# Designing a minibinder for an MmcB-related protein

The target is the DNA repair protein MmcB-related protein from an Alphaproteobacteria bacterium.

Target sequence: MLASSAIPDARALARGAGRLLADHGFACLGEFRLGNGRRADLAGIDERGRVVIVEIKCSLADYRADRKWPDYLGYCDLFYFAVGAGFPRRELEAAAARPDLSGLIVADGFGGAILRAAAERPLAPARRRALLVRFARTAASRLDLRADPRL

Starting binder sequence: GLKEYEKRFAKVFLQAAVNDVKYQDDAEKFAKLFKEKKKEMEEILEEGGKEFGVTAEEIFSKFSEEHREFALSFFEAVEKYLEEKEKEAQ

A model of the two together, with the target as the first chain:
């Protein structure tokens, strides 16, 4: 008999992490496309113009298959992995996960908690401006399409 | 109302999920904390049952399907894990 998974799916984890970030003053978008072509699972901005990126890891296999997550480090002030119960914590404490920089969120689909705070690494002003403009344009476009879906 | 019991349950459930990740390397501590959080969740359901004149199980059945599925799946997985750890210790 197959054992039930205790780890929520990526949509549930993103929702829980997003609620946590909202409690910390961030407005968030899921599936946010960066200027380098990568798509972040969750991105948020706060009233100080800080940018947070969260990458959801549903399983160890998911984490180990992702060789490109470091590409996000230059596109945010704060970077978090988000996981659910059952995820092997030691993998995210190893040097390859850059625990000196990356934070860790535990989420359950309805909320989240910060287990390890991300190190704040300020974006260069030009990069910050570009990211905030892209965030605003993405948010505006999604709002417009919801009101006026194009074919 | 009923949503307040679900919110309280969800908060304790999140604490149990955090403990699962935080104390993975200390099975004895994890088992103790899991038992404590499970008891807290059961007490919340019992309190709701008394307020609404129904069983704790009926209170839980009124929570969102997603909450129920997460909680049951988590309990089943953790209880199986702890049973396996007890067998390895013998």
């Amino acid at each position: 008999m197959l054992a039930s998974s205790a780890i929520p799916d990526a949509r549930a984890l993103a929702r829980g992490a997003g609620r946590l970030l909202a409690d910390h003053g961030f407005a968030c978008l899921g599936e946010f496309r960066l200027g380098n072509g990568r798509r972040a699972d969750l991105a948020g901005i706060d009233e100080r113009g800080r940018v947070v990126i969260v990458e959801i890891k549903c399983s160890l296999a998911d984490y180990r298959a992702d060789r490109k997550w470091p590409d996000y480090l230059g596109y945010c002030d704060l970077f978090y992995f988000a996981v659910g119960a059952g995820f092997p914590r030691r993998e995210l404490e190893a040097a390859a996960a850059r625990p000196d920089l990356s934070g860790l969120i535990v989420a359950d689909g309805f909320g989240g908690a910060i287990l390890r705070a991300a190190a704040e690494r300020p974006l260069a002003p030009a990069r910050r401006r570009a990211l905030l403009v892209r965030f605003a344009r993405t948010a505006a476009s999604r709002l417009d399409l919801r009101a006026d879906p194009r074919l | 109302g009923l949503k307040e019991y679900e919110k309280r349950f969800a908060k304790v459930f999140l604490q149990a999920a955090v403990n699962d990740v935080k104390y993975q390397d200390d099975a004895e501590k994890f088992a103790k904390l899991f038992k404590e959080k499970k008891k807290e969740m059961e007490e919340i359901l019992e309190e709701g049952g008394k307020e609404f004149g129904v069983t704790a199980e009926e209170i839980f059945s009124k929570f969102s399907e997603e909450h129920r599925e997460f909680a049951l799946s988590f309990f089943e997985a953790v209880e199986k894990y702890l049973e396996e750890k007890e067998k390895e210790a013998q």

All structures and outcomes here are computed predictions, and none has been tested in the laboratory.

## Candidate 1

The starting binder is the first template. What happens with L to Q at position 14, K to I at 22, E to I at 66 and S to R at 73? Binder L14 rests against target D108, G111 and G112, and binder K22 contacts target R89 and L115. Binder E66 pairs with target R15, while binder S73 hydrogen-bonds to the target's S5 backbone.

The candidate ranks far lower and cannot be placed reliably. Losing a nonpolar contact and a salt bridge together may explain this.

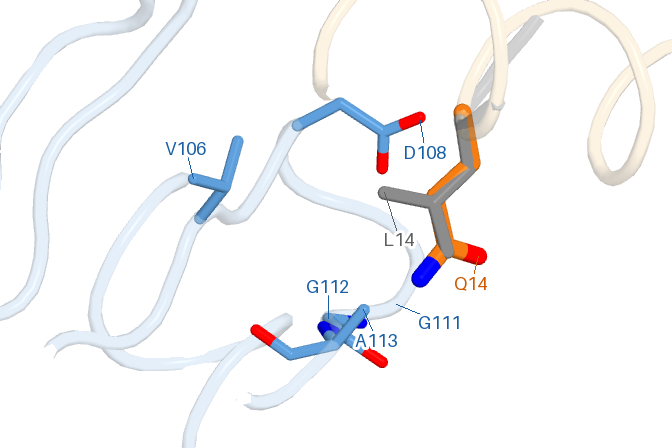
L to Q at 14, overlaid on the template's pose near target D108, G111 and G112, with the old side chain gray, the new one orange and the target's residues blue. Dashes in these pictures mark polar contacts in a single prediction; the discussion ignores those that don't recur across predictions.

## Candidate 2

How does D to L at position 20 fare alone? In the binder's first helix, D20 touches target A85 and hydrogen-bonds to the backbone of target G86.

It is a much poorer predicted binder, with no dependable binding geometry. Leucine's side chain cannot form that hydrogen bond, which this template may need.

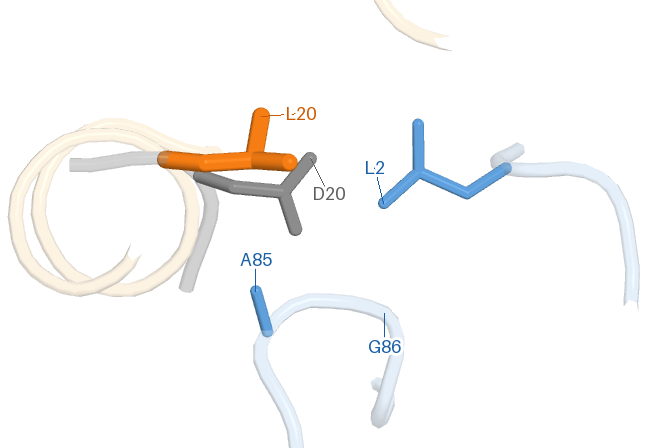
D to L at 20, with target L2, A85 and G86.

## Candidate 3

What follows from Q to V at position 24, E to Q at 66, F to N at 70 and S to F at 73? Binder loop residue Q24 hydrogen-bonds to the backbone of target F87 and R89, and binder F70 covers target P8, A12 and F110. Binder E66 and S73 hold target R15 and S5.

The set is expected to hurt greatly, and its placement is uncertain. Removing several polar links at once is a plausible cause.

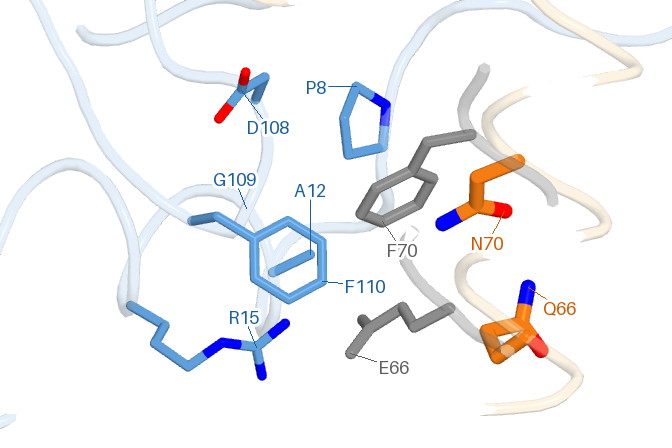
F to N at 70 and E to Q at 66, overlaid on the template's pose near target P8, A12, R15 and F110.

## Candidate 4

What about A to K at position 17, V to F at 21, H to Y at 67 and F to N at 70? Binder A17 only grazes target A85 and V106, and binder V21 meets target R89 and V106. Binder H67 and F70 both touch target F110.

This candidate is a better predicted binder and becomes the template. Binder F21 spreads over target V83, A85, F87, R89, L104, V106 and L115, and binder K17 forms a salt bridge with target D108. Binder Y67 and N70 stay against target F110. Filling a largely hydrophobic pocket beside a new charge pair probably helps, though no mutation is tested separately.

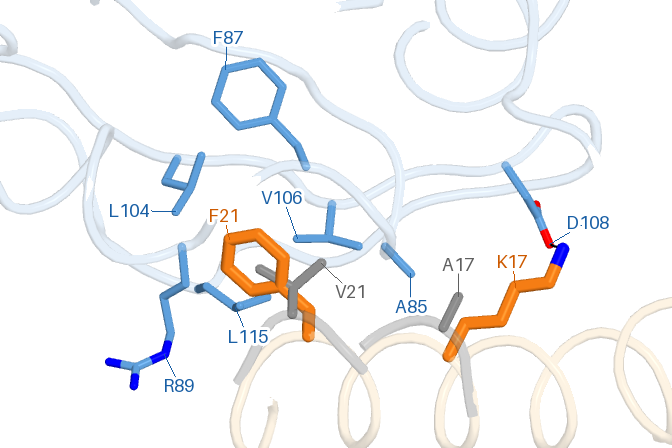
V to F at 21 and A to K at 17, with target F87, L104, V106, D108 and L115.

## Candidate 5

What does Q to F at position 24 do? Binder Q24 now touches target M1 and R89 and hydrogen-bonds to the backbone of target A85, F87 and R89.

The mutation is expected to reduce affinity sharply, and no trustworthy arrangement emerges. The target loop's exposed backbone apparently needs hydrogen-bonding partners, which a phenyl ring cannot provide.

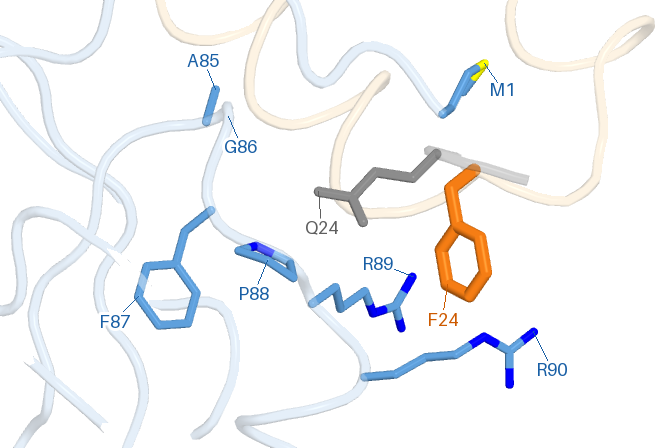
Q to F at 24, with target M1, A85, F87 and R89.

## Candidate 6

How does the template respond to F to L at position 13, E to R at 66, A to M at 77 and Y to E at 81? Binder F13 skims target D108, and binder E66 pairs with target R15. Binder A77 lies near target L2 and S5, and binder Y81 leans on target L2.

The result is inferior by the score. Binder R66 keeps target F110 but loses the salt bridge, M77 just brushes target A6, and L13 and E81 make no lasting contact. Placing a positive charge near target R15 may contribute.

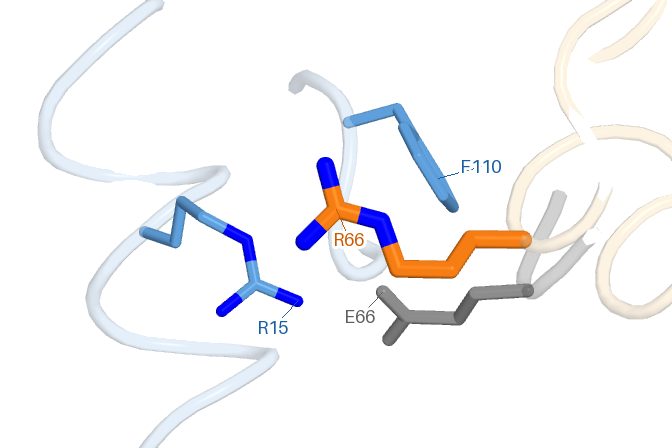
E to R at 66, with target R15 and F110.

## Candidate 7

Does L to F at position 82 matter? L82, in the binder's fourth helix, has no persistent contact with the target.

The ranking is essentially unchanged, so the template stays. Phenylalanine does not reach the target either, which likely explains the indifference.

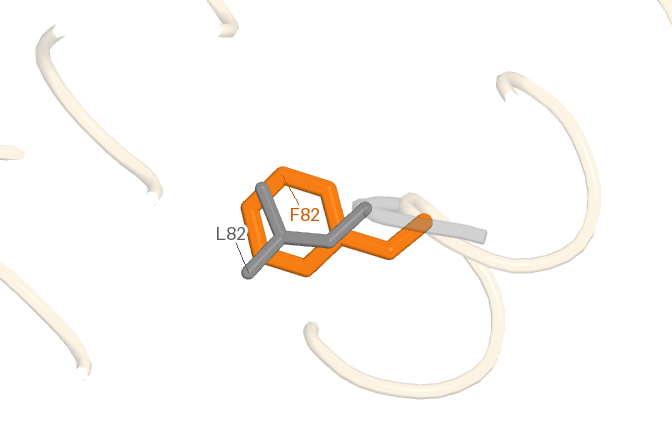
L to F at 82, with no target residue close enough to draw.

## Candidate 8

What comes of F to W at position 21, E to S at 66, S to Q at 73 and A to F at 77? Binder F21 occupies the pocket around target V106, and binder E66 pairs with target R15. Binder S73 and A77 lightly touch the target's N-terminal stretch.

The candidate ranks far lower, without a credible docked structure. Tryptophan may be too large for the pocket, although the lost salt bridge could also matter.

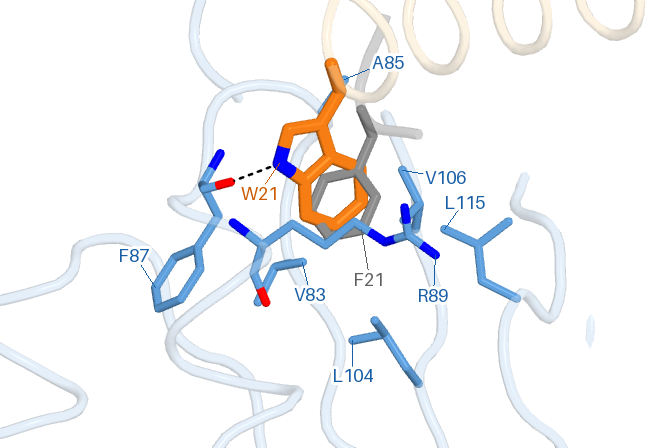
F to W at 21, with target V83, F87, L104, V106 and L115.

## Candidate 9

What is the effect of L to H at position 14, F to W at 21, Q to Y at 24 and D to Y at 25? Binder L14 lies on target G111 and G112, and binder F21 fills the pocket. Binder Q24 grips the target loop's backbone, and binder D25 forms salt bridges with target R89 and R90.

These mutations are expected to hurt badly. The binder moves, and its W21 lies against target V106, D108, G112 and A113, leaving much of the pocket. Binder Y24 retains only target M1, H14 scarcely reaches target G112, and Y25 loses contact. The larger rings seem unable to reproduce the earlier fit.

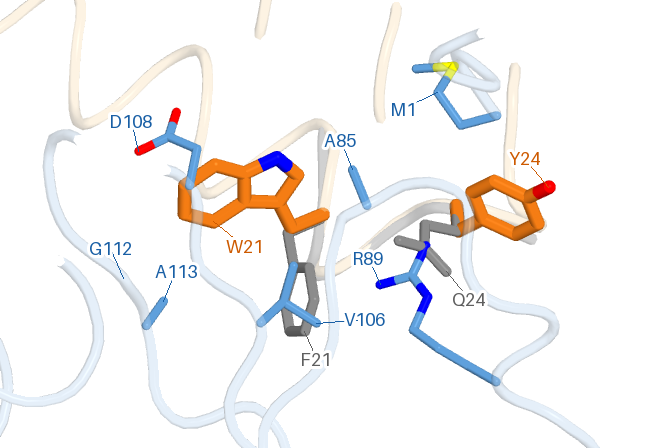
F to W at 21 and Q to Y at 24, with the old binder overlaid on the new pose near target M1, R89, V106 and D108.

## Candidate 10

How do D to S at position 25, S to T at 73 and A to G at 77 perform? Binder D25 pairs with target R89 and R90, while binder S73 and A77 sit at the edge of the target's N-terminal stretch.

This is a poorer predicted binder. Binder S25 loses both arginines, and T73 and G77 remain marginal contacts. The missing charge is a likely cause, though glycine may also weaken the helix.

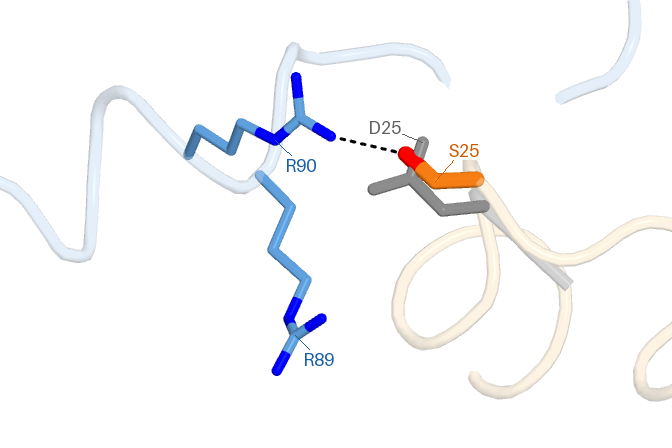
D to S at 25, with target R89 and R90.

## Candidate 11

What if the only mutation is D to E at position 25, the binder residue that bridges target R89 and R90?

The candidate ranks about level, and the template is kept. Binder E25 rests against target R90 and keeps that salt bridge, though not the one to R89. Negative charge seems to matter more here than exact length.

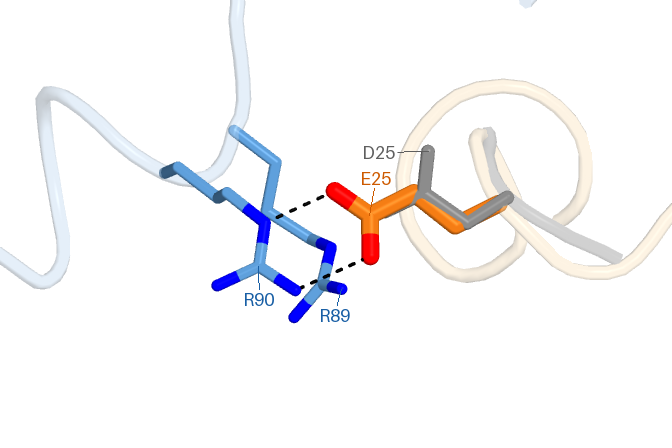
D to E at 25, with target R89 and R90.

## Candidate 12

Where do K to I at position 17, V to Y at 18 and D to M at 20 lead? Binder K17 pairs with target D108, binder V18 touches target V106 and L115, and binder D20 now meets target L2.

The candidate is far inferior by the score. Binder Y18 adds target A113 and M20 adds target A85, but I17 cannot form the salt bridge. The binder settles differently, and its D25 loses target R89. The added nonpolar contact apparently cannot offset these losses.

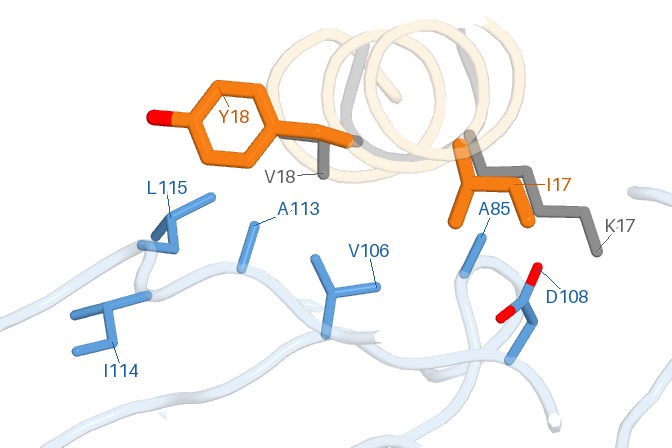
V to Y at 18 and K to I at 17, with target V106, D108, A113 and L115.

## Candidate 13

How does D to L at position 20 fare in the present template, where binder D20 lies against target L2?

The mutation is expected to enhance affinity and is carried forward. Binder L20 also touches target L2, a natural nonpolar partner. In candidate 2 the same mutation removed a hydrogen bond to target G86. Here aspartate appears to have no such role, so replacing it may cost little.

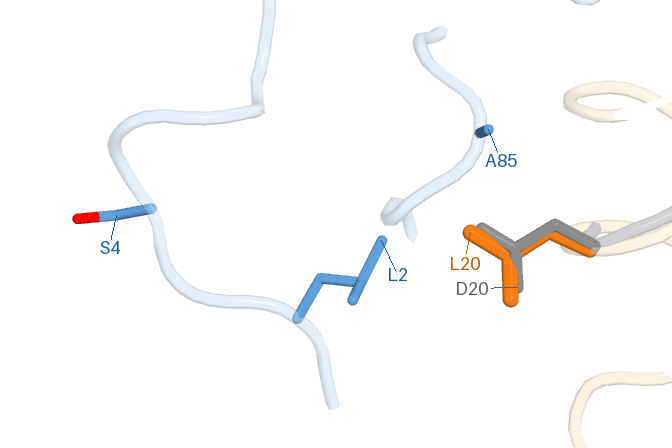
D to L at 20, with target L2, S4 and A85.

## Candidate 14

What results from K to R at position 17, V to A at 18, A to G at 77 and Y to H at 81? Binder K17 pairs with target D108, and binder V18 touches target L115. Binder Y81 and, faintly, A77 contact target L2.

It is a much poorer predicted binder whose position is unresolved. Arginine preserves the charge, so reduced nonpolar contact or glycine in a helix may be responsible, but the effects cannot be separated.

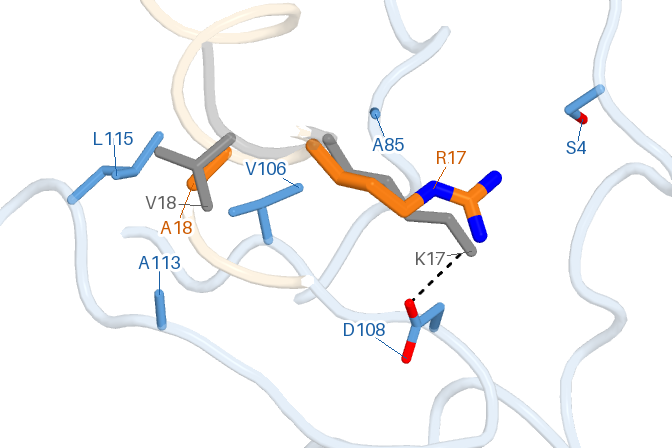
K to R at 17 and V to A at 18, with target V106, D108 and L115.

## Candidate 15

What happens with K to D at position 22? Binder K22 hydrogen-bonds to target R89 through its own backbone.

The candidate ranks lower. Binder D22 gains a salt bridge with target R89, and in a shifted arrangement binder K7 pairs with target D23. However, binder F21 loses target V83 and F87, and binder V18 loses target L115. The new charge pairs seem to come at the expense of the pocket fit.

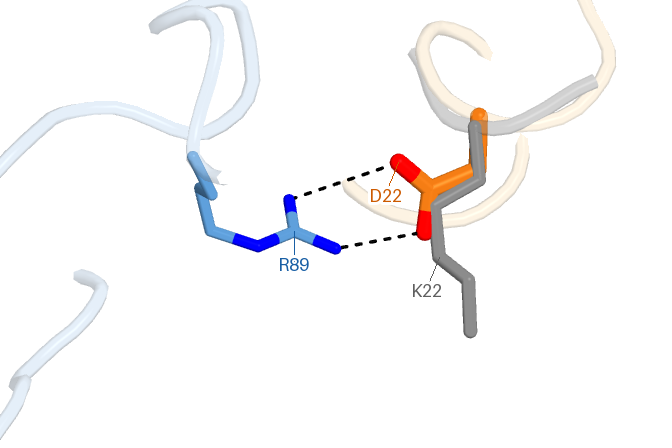
K to D at 22, with the old binder overlaid on the new pose beside target R89.

## Candidate 16

What about L to K at position 14, K to R at 17, L to H at 20 and Y to K at 67? Binder L14 covers target G111 and G112. Binder K17, L20 and Y67 meet target D108, L2 and F110, respectively.

Affinity is expected to fall steeply, and the model finds no convincing placement. Putting charged or polar groups at formerly nonpolar contacts probably contributes.

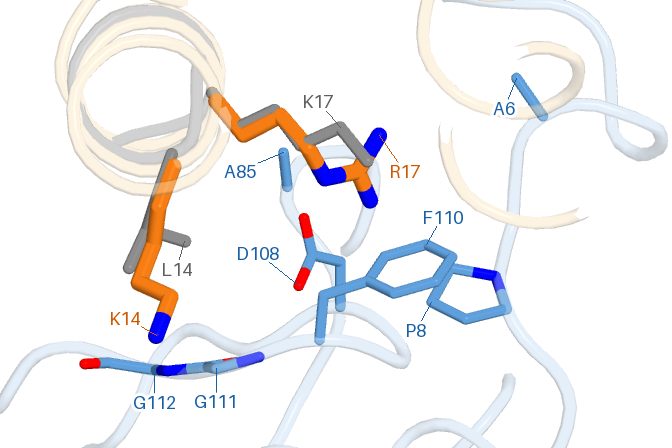
L to K at 14 and K to R at 17, overlaid on the template's pose near target D108, G111 and G112.

## Candidate 17

How do L to I at position 14, E to Y at 66, Y to R at 67 and N to V at 70 compare with the template? Binder L14 lies on target G111 and G112. Binder E66, Y67 and N70 surround target F110, with E66 also bridging to target R15.

The candidate is much inferior by the score. Binder I14 keeps only target G112, and Y66 hydrogen-bonds to the target's G109 backbone instead of pairing with R15. Binder R67 still touches target F110, but V70 leaves it. A looser hold on this target turn may explain the drop.

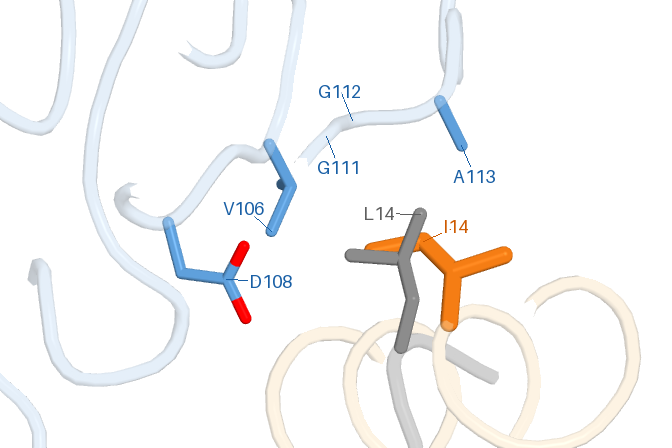
L to I at 14, with target D108, G111 and G112.

## Candidate 18

What follows from F to L at position 13, K to L at 62 and A to Y at 77? Binder F13 and K62 have no consistent target contact, and binder A77 just grazes target L2.

This candidate ranks higher and becomes the template. Binder Y77 lies against target S4, A6 and I7, while L13 and L62 remain off the interface. Binder K17 gains target A85 and a hydrogen bond to target S5, though binder Y81 loses target L2. Tyrosine may steady the target's N-terminal stretch, but its effect is not isolated.

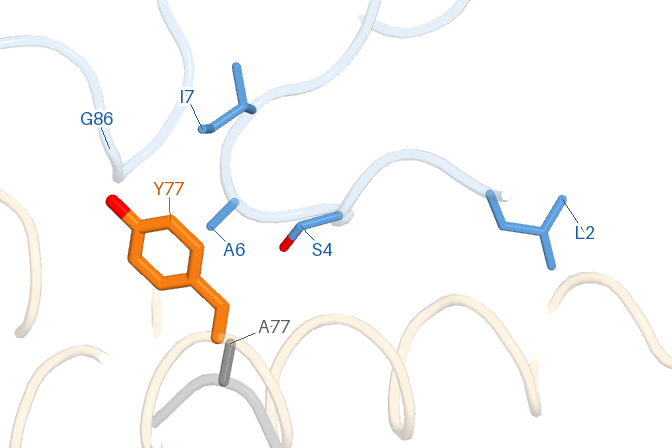
A to Y at 77, with target L2, S4, A6 and I7.

## What the predictions favor

The best design combines the mutations of candidates 4, 13 and 18. It ranks far higher than the starting binder, and its interface is predicted with confidence.

Final binder sequence: GLKEYEKRFAKVLLQAKVNLFKYQDDAEKFAKLFKEKKKEMEEILEEGGKEFGVTAEEIFSLFSEEYRENALSFFEYVEKYLEEKEKEAQ

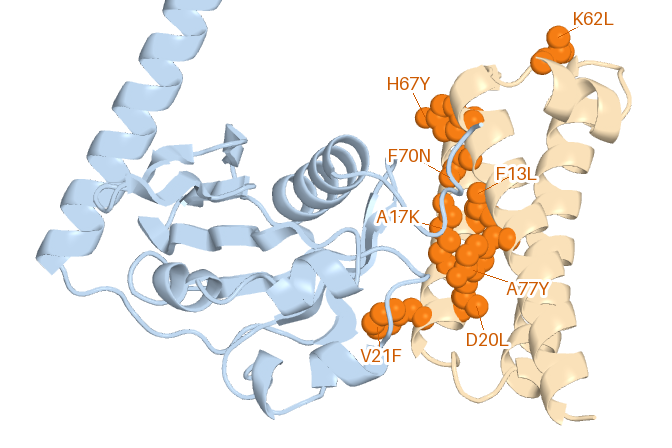
The final complex, with the target pale blue, the binder pale orange and side chains that differ from the start as orange spheres.

On the binder's first helix, the predictions favor phenylalanine at 21 in the pocket lined by target V83, F87, L104, V106 and L115, and lysine at 17 beside target D108. Leucine suits position 14, against target G111 and G112. It also suits position 20, but only in the template that already carries candidate 4's mutations. In the following loop, they favor glutamine at 24 for the target's exposed backbone and an acidic residue at 25 for target R90 and, with aspartate, R89.

On the fourth helix, the favored design keeps glutamate at 66 opposite target R15 and has tyrosine at 67 and asparagine at 70 against target F110. Serine at 73 and tyrosine at 77 hold the target's N-terminal stretch. These preferences, like those at 14, 17 and 21, rest on grouped mutations and are less certain.

The predictions argue against phenylalanine at 24 and aspartate at 22. More tentatively, they disfavor tryptophan at 21, polar residues at 14, and removing the charge at 17, 25 or 66.